The site on neocarzinostatin posed the problem of gripping a surface made mostly of loops, where small residues offered little beyond their backbone, hydrophobic side chains were scattered and charge was scarce. The binder was an antibody Fv. All structures and binding outcomes here came from computation, and none was measured.

Target sequence: MQRNSVRALCVLGGATAVATALAFPQIAAASPSPSISATPSTGLTDGTVVTATVNGFTAGGTVQVSECAIPSAGLIVCDKSQVARITTDATGSASTTVTARKSFTGYTLDGTQWGPVDCPTVPGGCLIGAVDQPVTVHVGVPISFQ

Starting binder: VH: EVQLVESGGGLVQPGGSLRLSCAASGFNLDGYNIHWVRQAPGKGLEWVGWIVALTKVIDYADSVKGRFTISADTSKNTAYLQMNSLRAEDTAVYYCARINEITSYWGQGTLVTVSS VL: DIQMTQSPSSLSASVGDRVTITCRASQDINIWLAWYQQKPGKAPKLLIYSASRLQSGVPSRFSGSGSGTDFTLTISSLQPEDFATYYCQQYDDNRATFGQGTKVEIK

Co-folded model of the target and the binder:
């Protein structure tokens, strides 16, 4: 059990009872590593607001969430005009919104302008991405437009 | 903390098959580009192919297209290279790598020898 | 496929020499080029990305330049630990092709 969860104490008469049934609300069925999900993620139109949820990041850390694409073999490019900056909770989790666009200007992870991204035509489509600060981890979840 | 470990290399006869594994730790595969790169003994690096596990975009070098298949199992955090119809010129150390423009993480490599 | 041609194939130089390695792409790849160093028995190490940006922890004697089709890696003052093979790699398309390599030997 990873715990993390529940403690109850009751004590009287020189005896101490410790409830060890901890409710650890952070249980991952698959992986405790950093991850992201998005709702909705399919059937989007230009301007759809997507709820993005990150998990497994450094607790209390800063995470940037934005729309991204992978236009070539060595590049991940992201929209800098609509970056959500969020701070994770004690479990490394947070939620925010991102407005999904069919097109945007893409910037590399180091901030260099790459060029225009067109989600219907870029290989693999677009995704909602999250990076920690300083960048050591990036994750993504695909999105698709009508 | 990020690690990639290749396994499954060995000696195989021409025309045979082998499956290589690339086990990842310290990150989830499902948001990253995984490349396969090989290096024949005494030769340079040759890109073999890649997968974005998240979007299932896959591409291959012409020299292996039709014979090699790249896949990933995100539940095992592992990428695979299935090699069929192996030829002597496929003899190489095979690396898997997580690459973007500002970082690259490589495994130690696994040797595949294709010989009669 | 975008072809990457390195020159020279090999060179010998003394400690302290300025070393220049060139890489030519068969088509315009903008600045989407990396330089790697590989020592015997080791995996490649990224030195330069985006043609001219130095990777964290790489000594400042390494520098890169160029755009379009012609690119250069320079080692301003060769050190004994720089004995290695150097590769350029383009990443402008879905294929991450490498140059054939340049072996640098210390005299």
């Amino acid at each position: 059990m990873q715990r993390n969860s529940v403690r109850a104490l009751c004590v009287l008469g020189g005896a101490t009872a410790v409830a060890t049934a901890l409710a650890f609300p952070q249980i991952a069925a698959a992986s405790p590593s950093p991850s992201i999900s998005a709702t909705p993620s399919t059937g989007l139109t230009d301007g759809t607001v997507v709820t993005a949820t990150v998990n497994g990041f450094t607790a209390g850390g800063t995470v940037q969430v934005s729309e991204c694409a992978i236009p070539s073999a060595g590049l991940i490019v992201c929209d800098k005009s609509q970056v959500a900056r969020i701070t994770t909770d004690a479990t490394g989790s947070a939620s925010t919104t991102v407005t999904a666009r069919k097109s945007f200007t893409g910037y590399t992870l180091d901030g260099t302008q790459w060029g225009p991204v067109d989600c219907p035509t870029v290989p693999g489509g677009c995704l909602i991405g999250a990076v920690d600060q300083p960048v050591t981890v990036h994750v993504g979840v695909p999105i698709s437009f009508q | 903390e990020v690690q990639l470990v290749e396994s499954g290399g060995g000696l195989v006869q021409p025309g045979g098959s082998l499956r290589l594994s690339c086990a990842a730790s310290g990150f989830n595969l499902d948001g990253y580009n995984i490349h396969w790169v090989r290096q024949a003994p005494g030769k340079g690096l040759e890109w073999v192919g890649w997968i974005v596990a998240l979007t299932k975009v896959i591409d291959y070098a012409d020299s292996v297209k039709g014979r090699f298949t790249i896949s990933a199992d995100t539940s095992k955090n592992t990428a695979y290279l299935q090699m069929n119809s192996l030829r002597a010129e496929d003899t190489a150390v095979y690396y898997c790598a997580r690459i973007n423009e500002i970082t690259s993480y490589w495994g130690q490599g696994t040797l595949v020898t294709v010989s009669s | 496929d975008i072809q990457m041609t390195q020159s020279p194939s090999s060179l010998s130089a003394s400690v302290g020499d300025r070393v220049t390695i060139t890489c030519r792409a068969s088509q315009d790849i903008n600045i989407w080029l990396a330089w790697y160093q590989q020592k015997p028995g080791k995996a490649p190490k990224l030195l330069i990305y985006s043609a001219s940006r130095l990777q964290s922890g790489v000594p400042s004697r390494f520098s890169g330049s160029g755009s379009g089709t012609d690119f250069t890696l320079t080692i301003s003052s060769l050190q004994p630990e720089d004995f290695a093979t150097y590769y350029c790699q383009q990443y402008d398309d879905n294929r991450a092709t490498f140059g054939q390599g340049t072996k640098v030997e210390i005299k």

Residues were numbered sequentially along each chain, not by an antibody scheme. Each mutant was compared with the reference, the best design up to that point, and only improvements were carried forward.

D to N at heavy-chain position 30 left the binder about as potent as the reference in the prediction. In CDR-H1, D30 had no stable contact with the target, and N30 only grazed target G140, suggesting that charge mattered little at this edge.

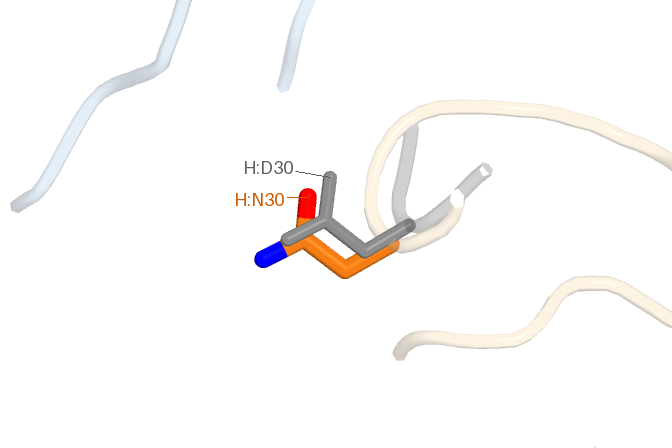
Heavy-chain D to N at position 30, with the old side chain gray and the new orange; target residues, blue in close-ups, were too distant to be drawn. Each close-up shows one of several predicted models, with close polar atoms joined by dashes; the discussion ignores those that don't recur across predictions.

For D to R at light-chain position 92, the computed outcome was a gain, and this mutant became the reference. In CDR-L3, D92 had only brushed target S72, whereas R92 lay against target W114, and light-chain W32 gained contact with target T112. Arginine suits an aromatic neighbour, but removal of the carboxylate could equally have explained the gain.

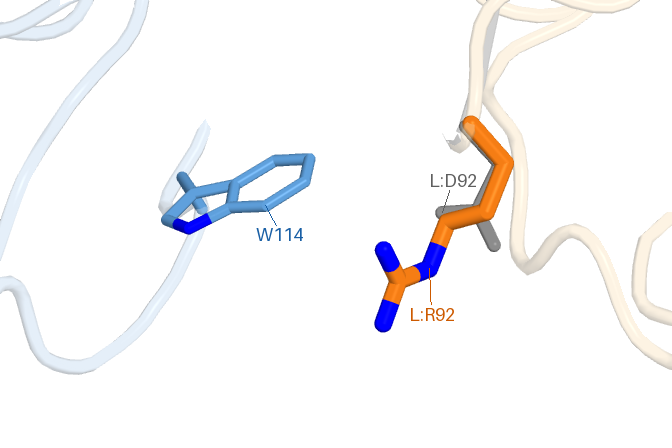
Light-chain D to R at position 92 with target W114, the old binder overlaid on the new pose.

N to R at heavy-chain position 28 seemed to leave predicted affinity intact. This CDR-H1 residue gave up faint contacts with target S33, P34 and S35 and found no lasting replacement, while the pose shifted. Those contacts had probably contributed little.

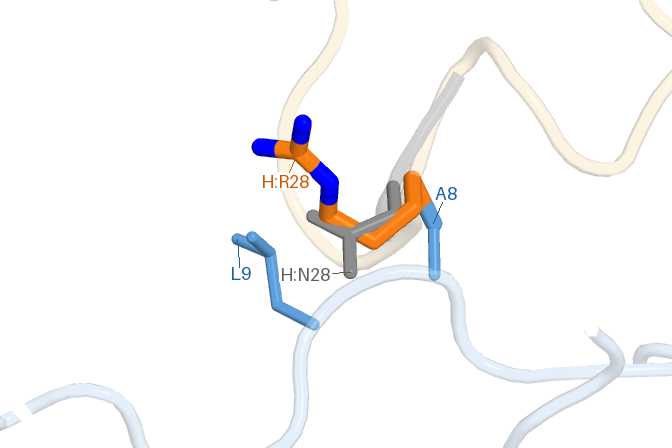
Heavy-chain N to R at position 28 with target A8 and L9, the old binder overlaid on the new pose.

After N to D at light-chain position 94, modelled binding was far weaker. N94, in CDR-L3, had skimmed target P71, S72, A73 and P123, and D94 skimmed only S72 and A73. Such light contacts did not explain so large a loss, although a negative charge near the target loop's carbonyls may have been unfavorable.

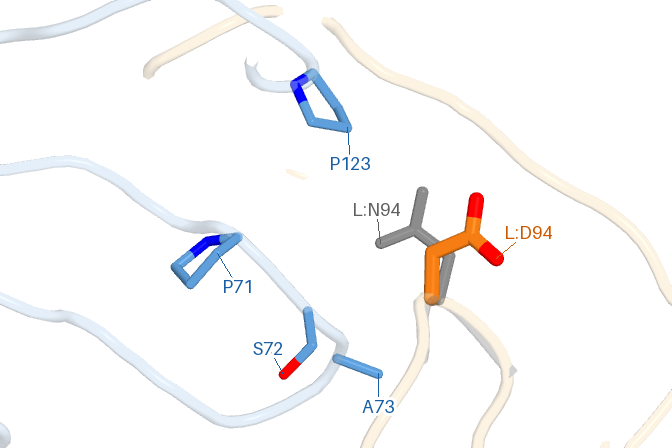
Light-chain N to D at position 94 with target P71, S72, A73 and P123.

The expected effect of W to D at heavy-chain position 50 was much weaker binding. The CDR-H2 indole had covered target I70, S72 and A73, and with aspartate the binder could not be placed reliably. A small charged group presumably could not replace that broad packing surface.

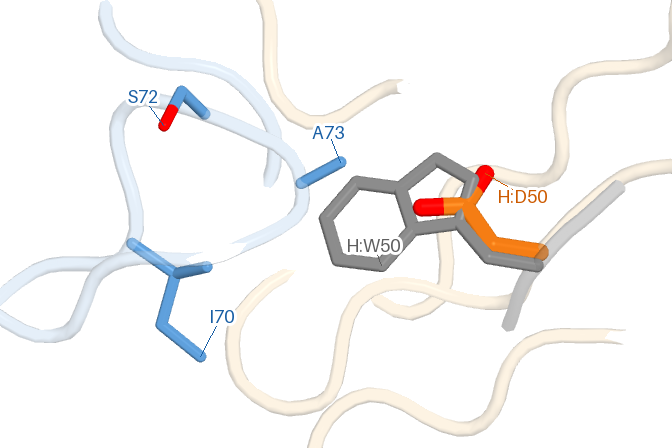
Heavy-chain W to D at position 50 with target I70, S72 and A73, the mutant overlaid on the earlier pose.

Carrying E to F at heavy-chain position 101, the binder formed a predicted interaction that roughly matched that of the reference. In CDR-H3, E101 had hydrogen-bonded to the backbone of target G74 and L109 and rested against L75, T108 and L109. F101 met target A73 instead. Heavy-chain N33 gained packing against target G74, light-chain D93 moved its backbone hydrogen bond from target A73 to S72, and light-chain N94 bonded to the A73 backbone. This rearrangement may have offset the losses. E101 was retained.

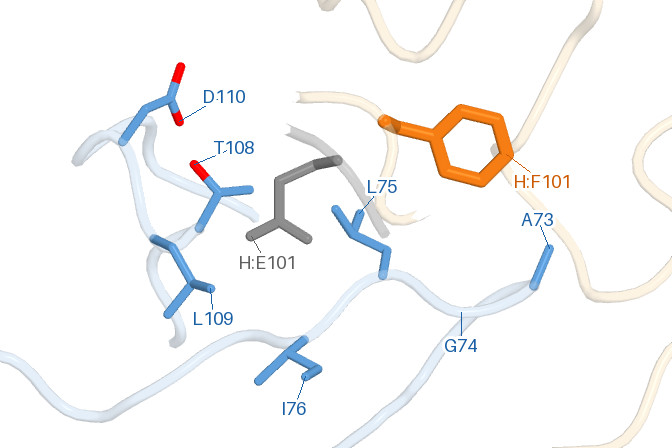
Heavy-chain E to F at position 101 with target A73 to I76 and T108 to D110.

L to E at heavy-chain position 54 was predicted to make the binder less potent than the reference. L54, in CDR-H2, had lain along target strand residues G140, V141 and P142. E54 kept only G140, adding a hydrogen bond to its backbone that apparently did not repay the lost nonpolar contact.

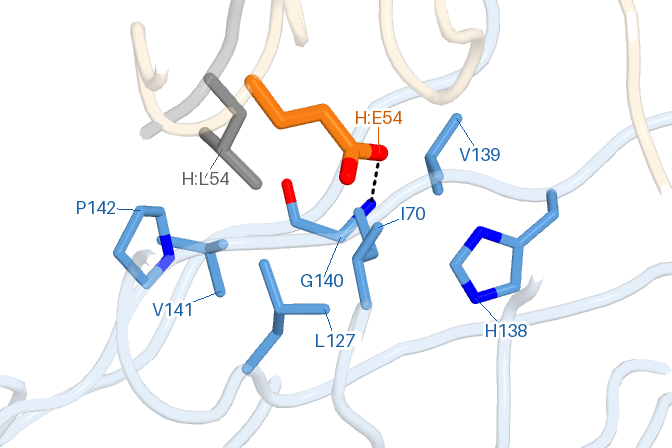
Heavy-chain L to E at position 54 with target I70, L127 and H138 to P142.

For R to P at light-chain position 95, the computed outcome was a large loss. R95, in CDR-L3, had merely grazed target A73, and P95 held no steady contact. Despite some new contacts elsewhere, light-chain D93 lost its backbone bond to target A73, and heavy-chain Y32 and E101 lost packing against target H138 and L109, respectively. Proline restricts the backbone and may have distorted the loop.

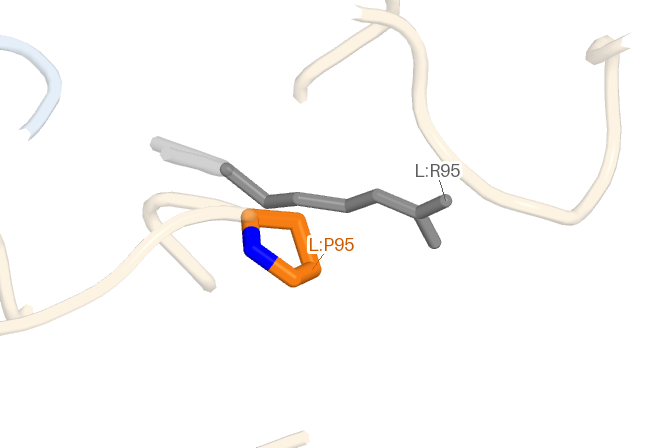
Light-chain R to P at position 95, with no target residue near enough to be drawn.

N to Q at heavy-chain position 33 seemed to enhance predicted affinity greatly, and the mutant became the reference. In CDR-H1, N33 had scarcely reached the target loop spanning I70 to L75. Q33 packed against I70, A73 and G74 and hydrogen-bonded to the backbone of S72, G74 and L75. Heavy-chain N100 also gained contact with target L109, and heavy-chain E101 a hydrogen bond to target T108. The extra methylene probably brought the amide within reach of backbone left accessible by small side chains.

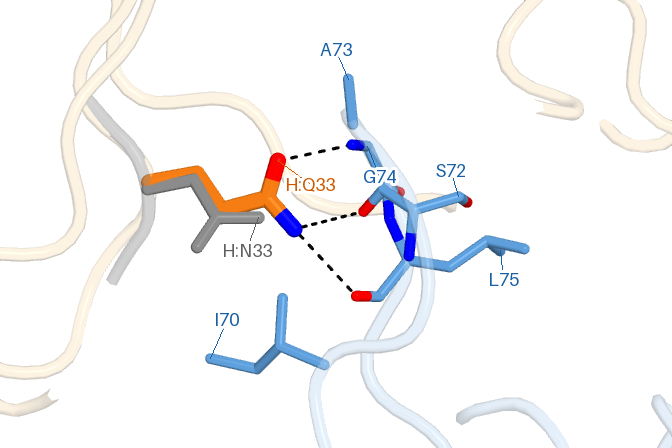
Heavy-chain N to Q at position 33 with target I70 and S72 to L75.

After Y to V at light-chain position 91, modelled binding was stronger, and the substitution joined the reference. In CDR-L3, V91 kept the hydrogen bond from its backbone to target S72 and the packing against G74 and L75, and added A73. Heavy-chain E101 and I102 gained contacts with target I76 and D110, respectively, although some contacts lapsed, including the bond from heavy-chain Q33 to target S72. The compact side chain may have let the target loop settle more snugly.

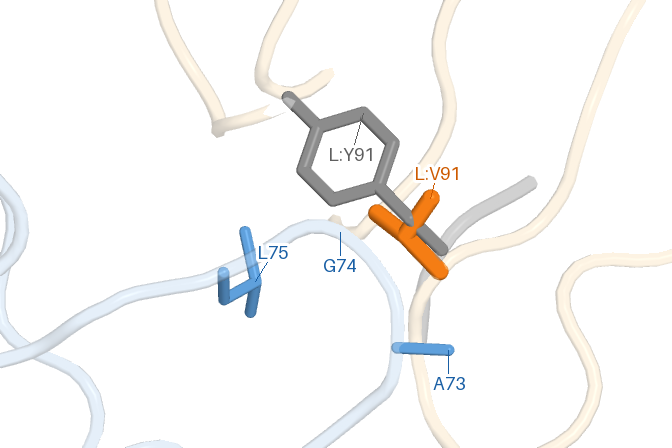
Light-chain Y to V at position 91 with target A73, G74 and L75.

The expected effect of E to F at heavy-chain position 101, repeated in this reference, was much weaker binding. F101 kept the backbone bond with target G74 and contact with T108, but lost E101's packing against L75, I76 and L109 and its bonds to the I76 and L109 backbone. Removing a like charge near target D110 evidently did not compensate. Unlike before, no new contacts appeared elsewhere, which may explain why the same substitution fared differently.

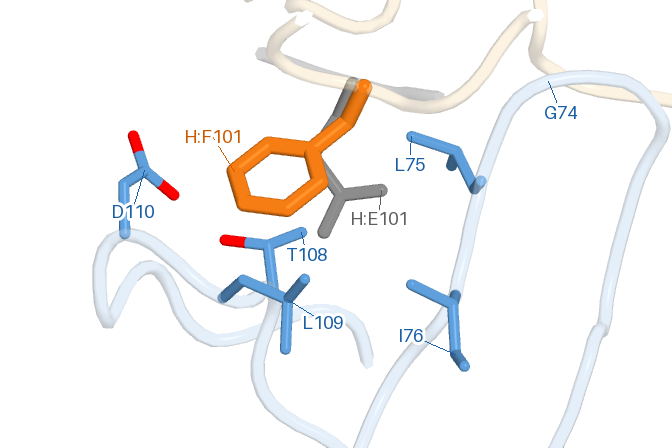
Heavy-chain E to F at position 101 with target G74 to I76 and T108 to D110.

Carrying W to Y at heavy-chain position 50, the binder formed a predicted interaction far weaker than that of the reference. Y50 retained target A73 but no longer covered I70 or S72. Together with the aspartate mutant, this suggested that the position needed the breadth of an indole, and that aromaticity alone was insufficient.

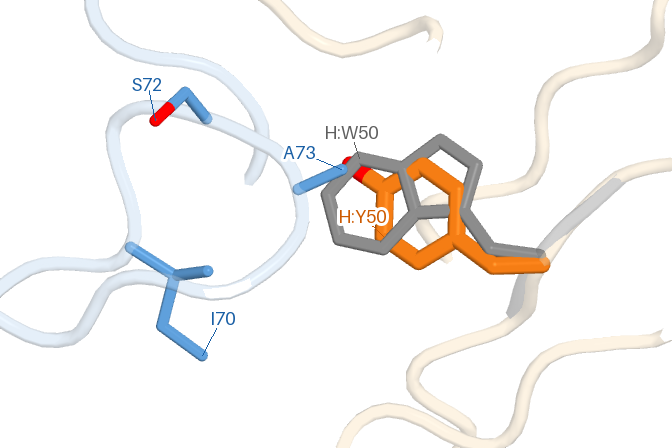
Heavy-chain W to Y at position 50 with target I70, S72 and A73.

W to L at light-chain position 32 rendered the binder far less potent in the prediction. W32, in CDR-L1, had spanned target L75, T108, T112, Q113 and W114, whereas L32 reached only L75. Leucine was probably too small to bridge these separate stretches of the target, despite new contacts from light-chain I31 and S50.

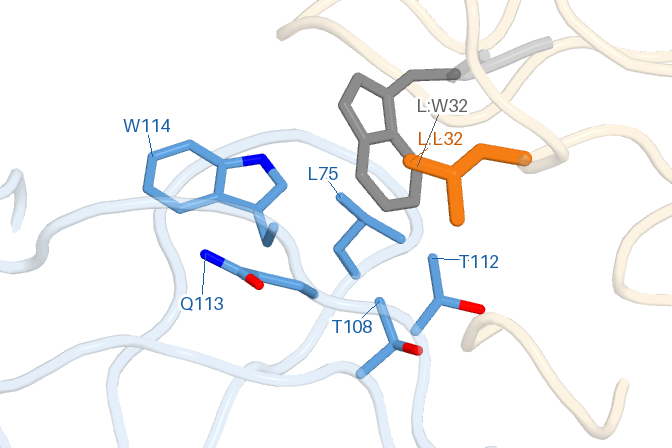
Light-chain W to L at position 32 with target L75, T108 and T112 to W114.

For Y to F at heavy-chain position 32, the computed outcome was a loss. The CDR-H1 ring still rested on target H138, but its hydrogen bond to that residue's backbone disappeared, as did the bond from heavy-chain N100 to H138. The hydroxyl thus appeared to help secure this strand.

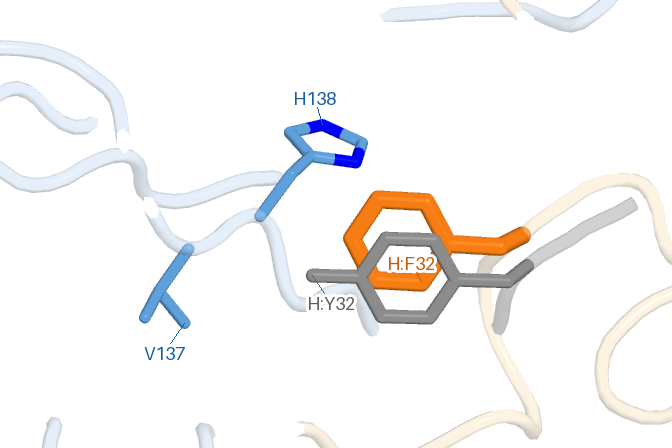
Heavy-chain Y to F at position 32 with target V137 and H138.

I to Q at light-chain position 31 seemed to leave predicted affinity unchanged. In CDR-L1, Q31 packed against target T112, which I31 had only brushed, but closer contact at this rim brought no evident benefit.

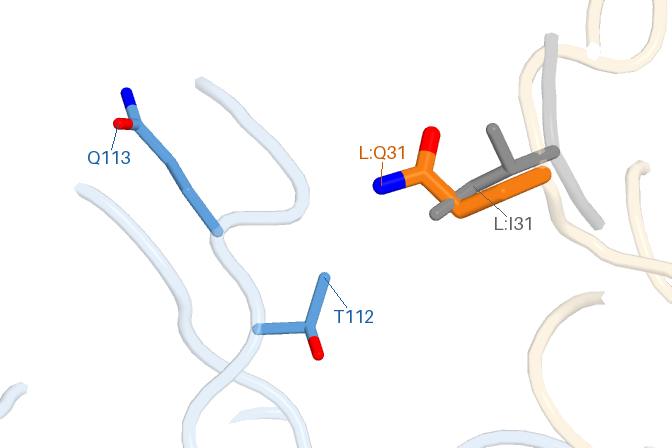
Light-chain I to Q at position 31 with target T112 and Q113.

After R to N at light-chain position 92, modelled binding was about the same. N92 gave up the packing against target W114 and only grazed S72, implying that arginine's aromatic contact was dispensable.

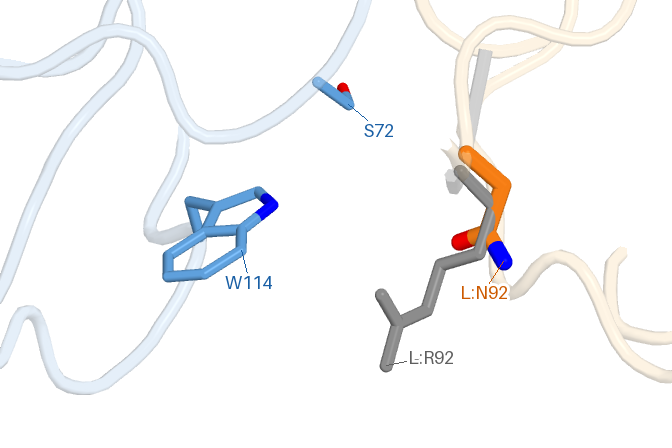
Light-chain R to N at position 92 with target S72 and W114.

The expected effect of R to T at light-chain position 92 was neither stronger nor weaker binding, and R92 stayed. T92 likewise traded target W114 for a faint touch on S72. Because both neutral residues matched arginine, the earlier gain probably came from removing aspartate, although that comparison had a different background.

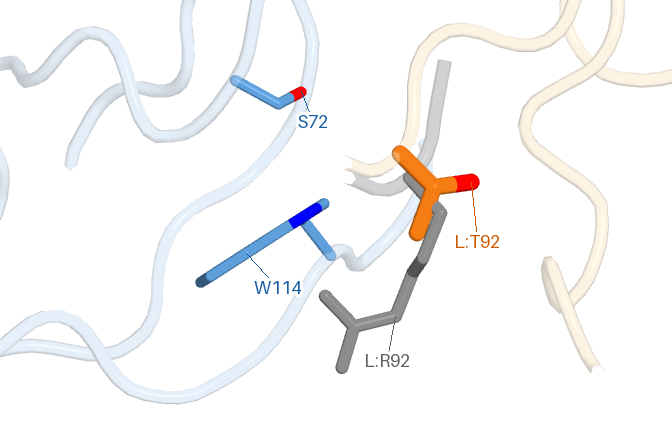
Light-chain R to T at position 92 with target S72 and W114.

The best design combined heavy-chain Q33 with light-chain V91 and R92. Its interface was modelled with confidence, and it was predicted to bind far better than the start.

Final binder: VH: EVQLVESGGGLVQPGGSLRLSCAASGFNLDGYQIHWVRQAPGKGLEWVGWIVALTKVIDYADSVKGRFTISADTSKNTAYLQMNSLRAEDTAVYYCARINEITSYWGQGTLVTVSS VL: DIQMTQSPSSLSASVGDRVTITCRASQDINIWLAWYQQKPGKAPKLLIYSASRLQSGVPSRFSGSGSGTDFTLTISSLQPEDFATYYCQQVRDNRATFGQGTKVEIK

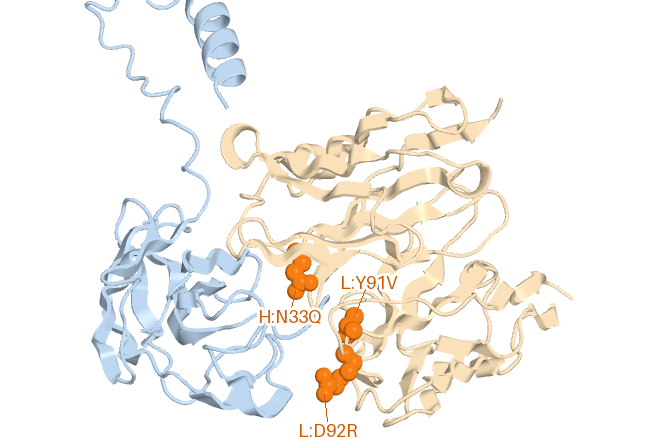
The whole final complex, with the target pale blue, the binder pale orange and side chains that differ from the start as orange spheres.

Overall, the predictions favored a binder that enclosed the target loop from I70 to I76 and hydrogen-bonded to its backbone. This called for an amide with sufficient reach at heavy-chain 33, a compact nonpolar residue at light-chain 91 and, once those were present, glutamate at heavy-chain 101. Broad tryptophan surfaces were favored at heavy-chain 50 and light-chain 32, while the target strand from H138 to P142 suited a tyrosine hydroxyl at heavy-chain 32 and leucine at heavy-chain 54. Heavy-chain 28 and 30 and light-chain 31 tolerated the substitutions tried, and light-chain 92 accepted arginine, asparagine or threonine. The predictions disfavored shrinking either tryptophan, placing proline at light-chain 95, and having acidic residues at heavy-chain 50 or 54 or light-chain 92 or 94.